Antibody mutations against an Oscillibacter DUF4825 protein

A cysteine, followed by a valine and a proline, formed a nonpolar loop patch on the target, a DUF4825 domain-containing protein from Oscillibacter. The rest of the site was rich in acidic residues and included strands, a helix and the C-terminal tail. All structures and binding outcomes here were computational predictions, and none came from an assay.

Target sequence: MKWLKAHWKAPAVILILLLAWGSWYARPVDLYGLTGLTPSAVNTISFSLRQFDSCVPGGTIDVYGSCTPESPEWDAVREAVETLRFRRPPWNLLLQFFDSNFLTGRQTKDGDYHIMLTPIAQGGGYVNLQFFLDEWTYSSPWSNRNLTLWVEDSRETGNALAEALWSLLEEP

Starting antibody Fv: VH: EVQLQQSGPELVKPGASVKMSCKASGYTKVKDLIHWNKQSHGKSLEWIGYIDADDGATGYNHKFKGKATLTVDKSSSTAYMDVRTLTSEDSAVYYCGRLYVQVGIYWGQGTTLTVSS VL: DVLMTQTPLSLPVSLGDQASISCRSSQTLLASNGDIRLEWYLQKPGQSPKLLIYKASNRASGVPDRFSGSGSGTDFTLKISRVEAEDLGVYYCFQRRKEPLTFGGGTKLEIK

Backbone model:
Amino acid sequence: MKWLKAHWKAPAVILILLLAWGSWYARPVDLYGLTGLTPSAVNTISFSLRQFDSCVPGGTIDVYGSCTPESPEWDAVREAVETLRFRRPPWNLLLQFFDSNFLTGRQTKDGDYHIMLTPIAQGGGYVNLQFFLDEWTYSSPWSNRNLTLWVEDSRETGNALAEALWSLLEEP
Amino acid sequence: EVQLQQSGPELVKPGASVKMSCKASGYTKVKDLIHWNKQSHGKSLEWIGYIDADDGATGYNHKFKGKATLTVDKSSSTAYMDVRTLTSEDSAVYYCGRLYVQVGIYWGQGTTLTVSS
Amino acid sequence: DVLMTQTPLSLPVSLGDQASISCRSSQTLLASNGDIRLEWYLQKPGQSPKLLIYKASNRASGVPDRFSGSGSGTDFTLKISRVEAEDLGVYYCFQRRKEPLTFGGGTKLEIK
Repeated sequence: MKWLKAHWKAPAVILILLLAWGSWYARPVDLYGLTGLTPSAVNTISFSLRQFDSCVPGGTIDVYGSCTPESPEWDAVREAVETLRFRRPPWNLLLQFFDSNFLTGRQTKDGDYHIMLTPIAQGGGYVNLQFFLDEWTYSSPWSNRNLTLWVEDSRETGNALAEALWSLLEEP
Repeated sequence: EVQLQQSGPELVKPGASVKMSCKASGYTKVKDLIHWNKQSHGKSLEWIGYIDADDGATGYNHKFKGKATLTVDKSSSTAYMDVRTLTSEDSAVYYCGRLYVQVGIYWGQGTTLTVSS
Repeated sequence: DVLMTQTPLSLPVSLGDQASISCRSSQTLLASNGDIRLEWYLQKPGQSPKLLIYKASNRASGVPDRFSGSGSGTDFTLKISRVEAEDLGVYYCFQRRKEPLTFGGGTKLEIK
């Protein structure tokens, strides 16, 4: 009791610093803050869009796109992706070292989207972003698993991105 | 811009078959679904079915299963509908349409089929 | 099968009037992403149908803003704020939520 009372300030300061660091780590970042990529160095954006739909053969519609600064849709794709804002849960720093074996019972429904998005920089740096079952995740060459991202209005944000990218590929 | 060109009018006798075409122009990066619809004179539209222009996978309205057959020729970008065992009830305008999944159907000009003895 | 019921079957109007067309489905047309799989088509005399409204409320490209769509999962309305001569024809609602895909019976917009 006496020892703990005398050393209370050091544990409290450490806790405050850990909470401050955790708040800073989980701050909202854009694509470049998330990936560490330089905006001018990103020269390719690859994406895969899937919509689940029981009114099509096979139950899914898949669209694949890849664009570069020479592509006519480059500015529109880059803008749609650059408006995304992400927060990283602080526990991702620990979880990136563990394999995930979690099995979910959630099933797809008609209208659900699955987005896979890969910005690539000159020199080969990249990150894979995924939106699926209303959740955002990301992975990099250095992580052992997909890691959770917090995105404001996750479902609406994912659906809006899918629709924006889709319209760039299929305009009547 | 994608346009659909349907084959010309057909006059056929009962009991025969007819094969009508729907040629799609333009490139799409998305699954190319061609829908077929029937409209009898003065009546509403009825959905017949669809075909995936890439792999030929089909779905049919149960009312037309066995009556209409959808096929596709990828080399010519042409979808076909074969209507068999024709009766006067099959006299109608038949439309093909390209489905833009996030939007809707953009229709061809229609093919008039007249079944008369 | 999803039954699509349109009312009225015939809608006589004067030019410049507002018109309102109703469509009711026997099942919800709402998909998991929040989209309503309902479309409105106009078929002018002697022509093929043309897309007006998709996802219940979105105007297709080139459609004047006097057309508006609204609705919930089963009840839908197409409104024309000021009817013009080029708007005359038969309006169809159409659902793409469940096979077989089905049309409403049509509403003929005509001059009084």

Numbering is sequential along each chain. Antibody residues are marked VH or VL, and unmarked residues belong to the target. Each mutant was made from the incumbent, the best design up to that point.

With VL K55P, binding was expected to fall far below that of the starting design. The lysine, in CDR-L2, had only grazed Glu163, yet the mutant could not be placed reliably on the target. So slight a contact did not explain the loss, though proline may have distorted the loop.

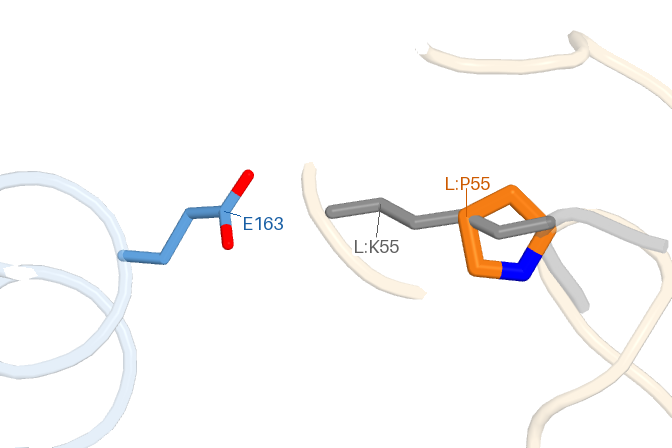
VL K55P is laid onto the earlier pose near Glu163, with the old side chain gray, the new one orange and the target blue. Here and below, any dashes link polar atoms that lie close in one sampled model; the text counts only contacts that most of the models share.

When VH Q102L and VL R97Q were introduced together, predicted binding declined sharply. VH Gln102 in CDR-H3 had hydrogen-bonded to Gln51 and Tyr113 and rested against Trp166, while VL Arg97 in CDR-L3 had formed a salt bridge with Asp110. No dependable pose emerged. A leucine side chain cannot hydrogen-bond and glutamine has no charge, so either mutation could have been responsible.

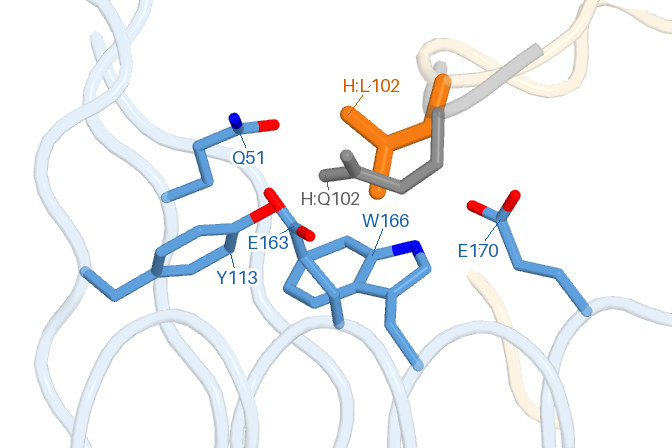
VH Q102L is shown with Gln51, Tyr113 and Trp166.

VH L33F appeared to impair modelled binding severely. The CDR-H1 leucine had lain against Val56 and Pro57, and with phenylalanine the binding mode became uncertain. The patch was nonpolar, but a larger, rigid ring probably did not fit there.

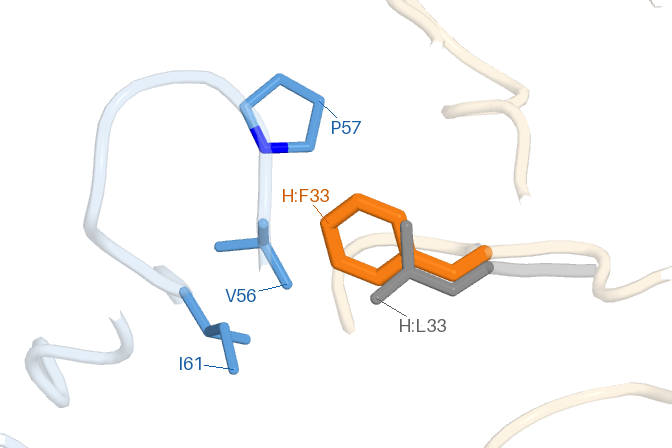
VH L33F is shown beside Val56, Pro57 and Ile61.

Carrying VH K31E and VH L33F, the predicted complex appeared far less stable than the incumbent. VH Lys31 had hydrogen-bonded to the backbone of Pro57, which VH Leu33 also touched, and the mutant gave no trustworthy contacts. Because VH L33F had already fared badly alone, the glutamate's effect could not be judged.

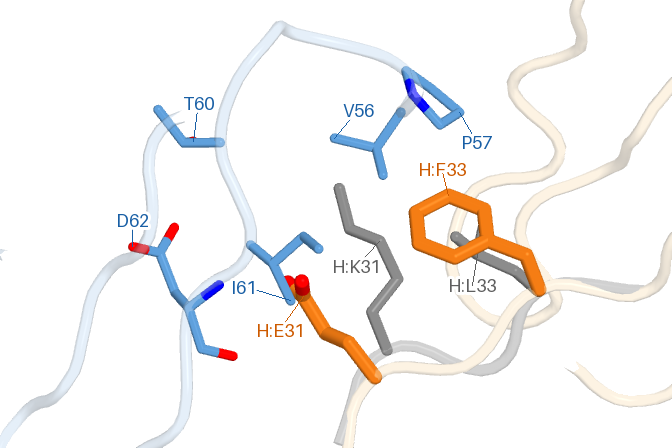
VH K31E and VH L33F are laid onto the earlier pose near Val56, Pro57 and Asp62.

The predicted effect of VL N33G on binding was a large reduction. This CDR-L1 asparagine had hydrogen-bonded to the Gly111 backbone and nestled against Gly111 and Tyr113. The mutant had no convincing placement, plausibly because glycine both removed those side-chain contacts and loosened the loop.

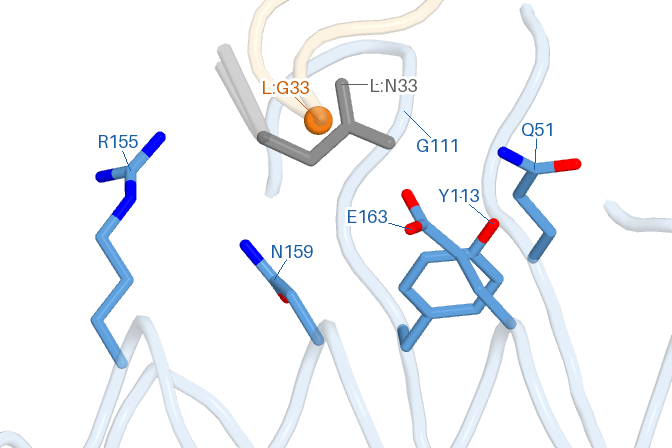
VL N33G is shown with Gly111 and Tyr113.

Once VL A31L was made, binding was expected to increase, and this mutant became the incumbent. The CDR-L1 alanine had scarcely reached Asp110 and Gly111, whereas leucine packed against them, presumably filling spare room. Elsewhere, VH Tyr100 gained contact with Glu171, and the backbones of VH Val101 and VH Gln102 gained hydrogen bonds to Glu170. VL Asn33 lost its bond to the Gly111 backbone.

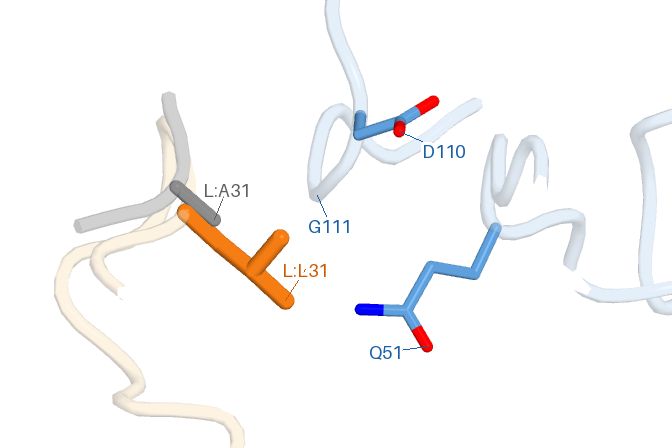
VL A31L is shown beside Asp110 and Gly111.

When VL S32T was introduced into the new incumbent, computed binding declined. The serine had anchored CDR-L1 through hydrogen bonds to the backbones of Asp110 and Asp112, the Asp112 side chain and Arg155. Threonine kept them all and also touched Lys109, so the contacts did not explain the decline. Its branched side chain may have strained a tight fit.

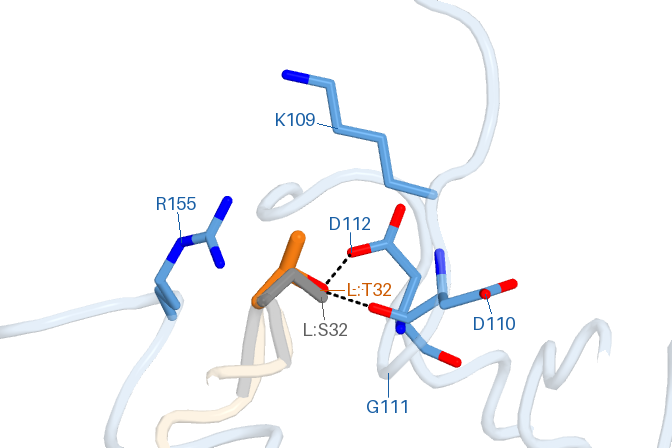
VL S32T is shown among Lys109, Asp110, Asp112 and Arg155.

VL L31M appeared to have little effect on predicted binding, and leucine stayed. Methionine covered Asp110 and Gly111 just as leucine had, suggesting that nonpolar reach beyond alanine mattered more than exact shape.

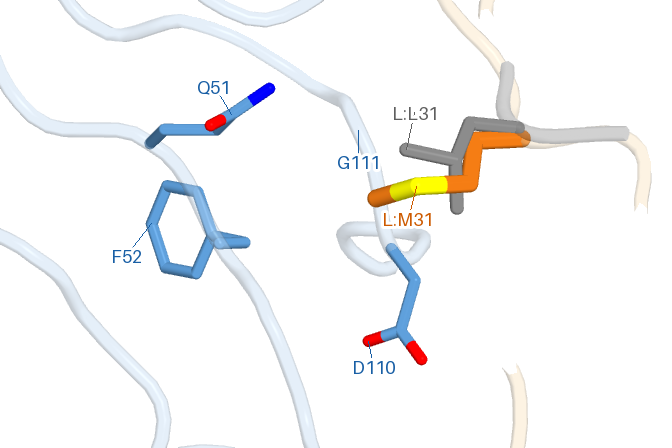
VL L31M is shown with Phe52, Asp110 and Gly111.

With VL R37E, the modelled complex looked much less stable than the incumbent. The CDR-L1 arginine had formed a salt bridge with Asp53, and the mutant found no reliable pose. Reversing the charge probably turned attraction into repulsion.

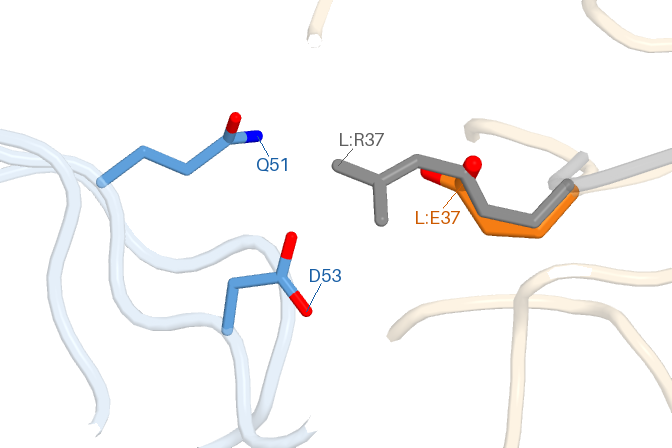
VL R37E is laid onto the earlier pose beside Gln51 and Asp53.

The computed effect of VH A57D, judged against the incumbent, was neutral, and alanine was retained. Both residues touched Pro57 from CDR-H2. The position may have been exposed enough for the added charge to remain in water.

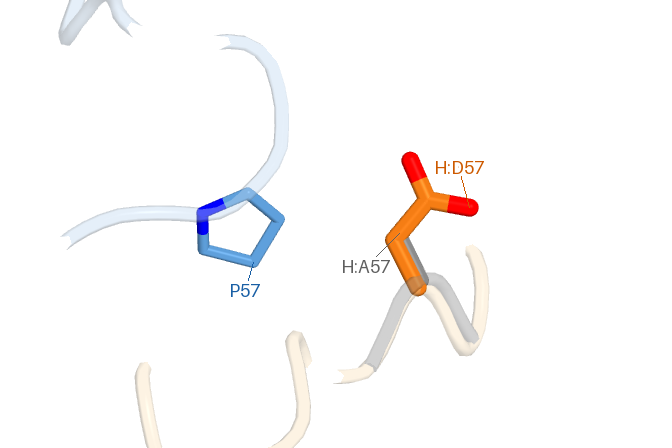
VH A57D is shown next to Pro57.

With VL S32K and VL N33W combined, binding was expected to decrease steeply. VL Ser32 had held the hydrogen-bond network around Asp110 and Asp112, while VL Asn33 had touched Gly111 and, in this incumbent, hydrogen-bonded to Tyr113. The mutant could not be positioned with confidence. Crowding seemed a likely cause, although neither mutation was tested alone.

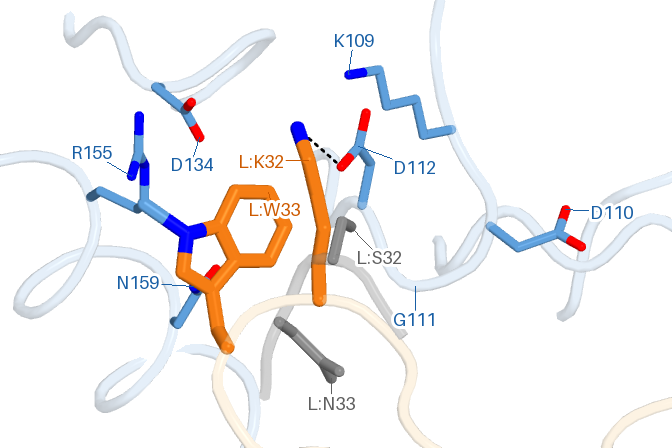
VL S32K and VL N33W are shown with Asp110, Gly111, Asp112 and Arg155.

When VL R37S was introduced, predicted binding dropped heavily. Serine could not replace the salt bridge to Asp53, and no credible pose remained. Since a neutral residue failed here as an acidic one had, losing the arginine seemed damaging even without repulsion.

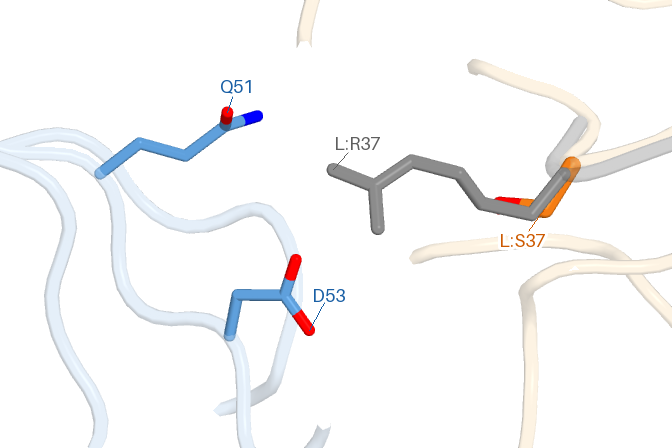
VL R37S is shown with Gln51 and Asp53.

VL D35N appeared to improve modelled binding and was carried forward with VL A31L. The CDR-L1 aspartate had sat close to the like charge of Glu163, whereas asparagine hydrogen-bonded to it. The likely benefit was trading repulsion for a favorable contact at almost the same size. VL Asn33 also regained its bond to the Gly111 backbone while losing that to Tyr113, and VH Gln102 stopped packing against Glu170.

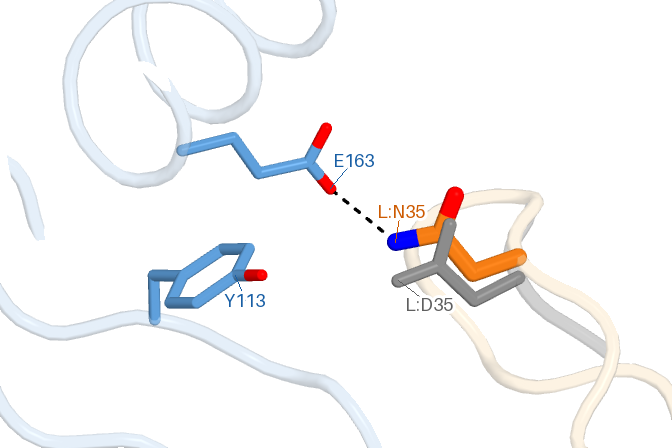
VL D35N is shown beside Tyr113 and Glu163.

Carrying VH Y100G and VL R97E, the computed complex appeared far less stable than the incumbent. VH Tyr100 in CDR-H3 had lain along Glu170, Glu171 and Pro172, and VL Arg97 had paired with Asp110. The mutant's placement was unresolved. Removing the ring and setting an acid opposite Asp110 were both plausible causes, and they could not be separated.

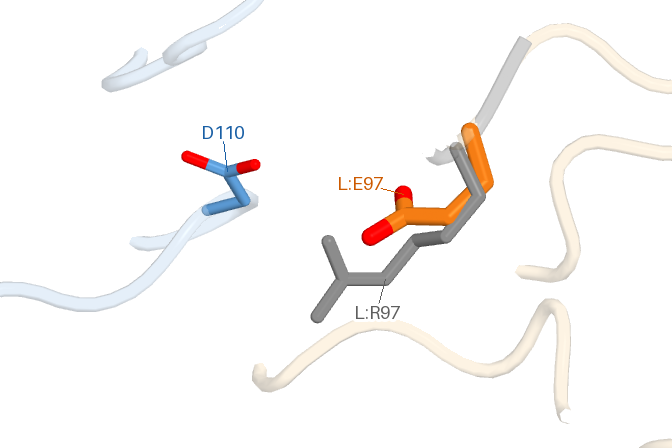
VL R97E is shown with Asp110.

The effect of VH V101I on predicted binding was neutral, so valine remained. Either residue packed against Ile61 from CDR-H3 and hydrogen-bonded to Glu170 through its backbone. The extra carbon apparently added nothing useful.

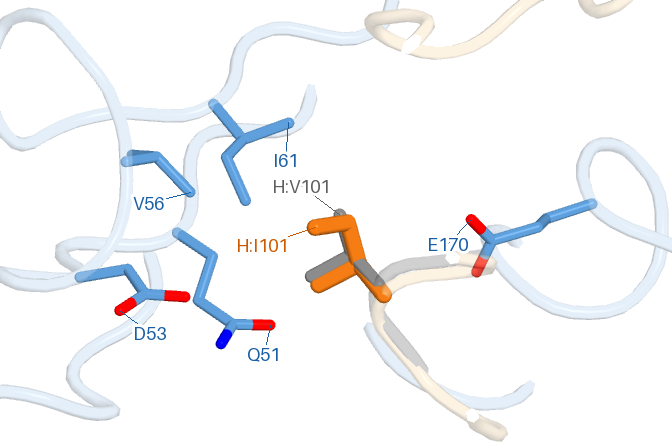
VH V101I is shown with Val56, Ile61 and Glu170.

Once VH K31P and VL E99L were added, binding was expected to increase, and both entered the incumbent. VH Lys31 had hydrogen-bonded to the backbones of Pro57 and Thr60, whereas proline rested against Ile61. In CDR-L3, leucine touched Cys55 as glutamate had. Proline may have steadied CDR-H1, and leucine may have suited the nonpolar cysteine while removing a negative charge near an acidic site, but neither could be credited alone.

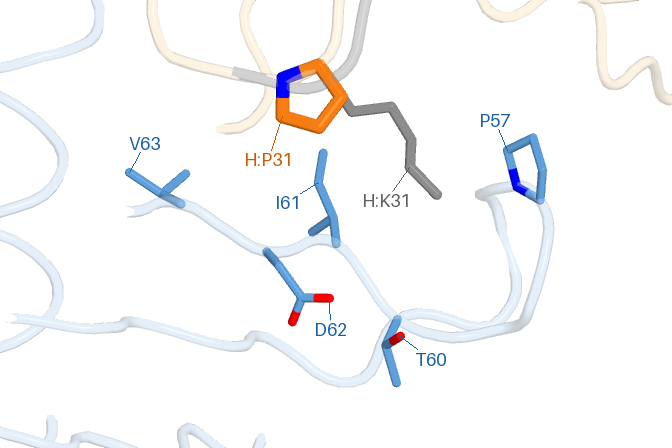
VH K31P is shown with Pro57, Thr60 and Ile61.

When VH V103N was introduced, predicted binding held steady, and the mutation was not kept. Both residues only brushed Glu170 and Pro172, consistent with a peripheral position in CDR-H3. A new contact between VH Val101 and Trp166 brought no evident benefit.

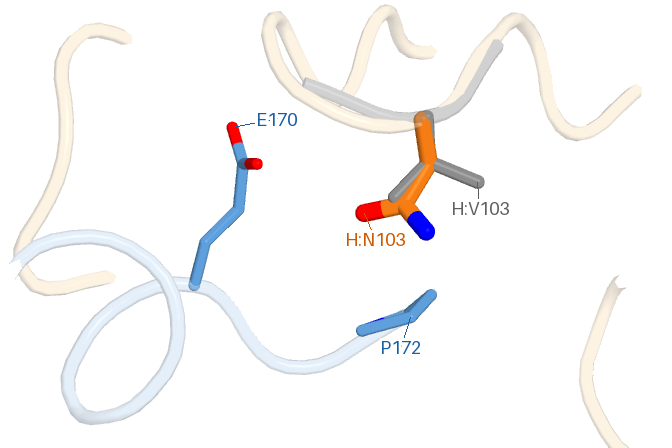
VH V103N is shown near Glu170 and Pro172.

The best design carried VH K31P with VL A31L, D35N and E99L. It was predicted to bind far better than the starting design, and its interface was modelled with moderate confidence.

Final sequence: VH: EVQLQQSGPELVKPGASVKMSCKASGYTKVPDLIHWNKQSHGKSLEWIGYIDADDGATGYNHKFKGKATLTVDKSSSTAYMDVRTLTSEDSAVYYCGRLYVQVGIYWGQGTTLTVSS VL: DVLMTQTPLSLPVSLGDQASISCRSSQTLLLSNGNIRLEWYLQKPGQSPKLLIYKASNRASGVPDRFSGSGSGTDFTLKISRVEAEDLGVYYCFQRRKLPLTFGGGTKLEIK

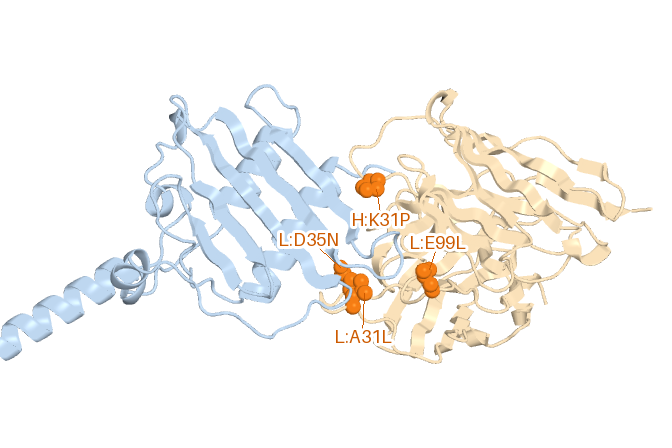
The final complex is shown with the target pale blue, the antibody pale orange and the side chains that differ from the start as orange spheres.

Against the acidic parts of this target, the predictions favored positive charges and hydrogen-bond donors: VL Arg37 at Asp53, a neutral amide at VL 35 facing Glu163, and probably VL Arg97 at Asp110. Along Asp110 to Tyr113, they favored the small polar VL Ser32 and VL Asn33, flanked by leucine or methionine at VL 31. CDR-H3 supplied the ring of VH Tyr100 along the tail and the amide of VH Gln102 at Gln51 and Tyr113, although these, like VL Arg97, were changed only in double mutants.

From Cys55 to Ile61, the predictions favored moderately sized nonpolar side chains: VH Leu33, valine or isoleucine at VH 101, and the pair VH Pro31 and VL Leu99. VH Tyr50 and VL Leu101 also covered this patch but were never varied, while VH 57 and VH 103 each tolerated a polar replacement. The predictions argued against acids facing target acids, loss of VL Arg37, phenylalanine at VH 33, even slight extra bulk at VL 32, glycine at VL 33 and proline at VL 55.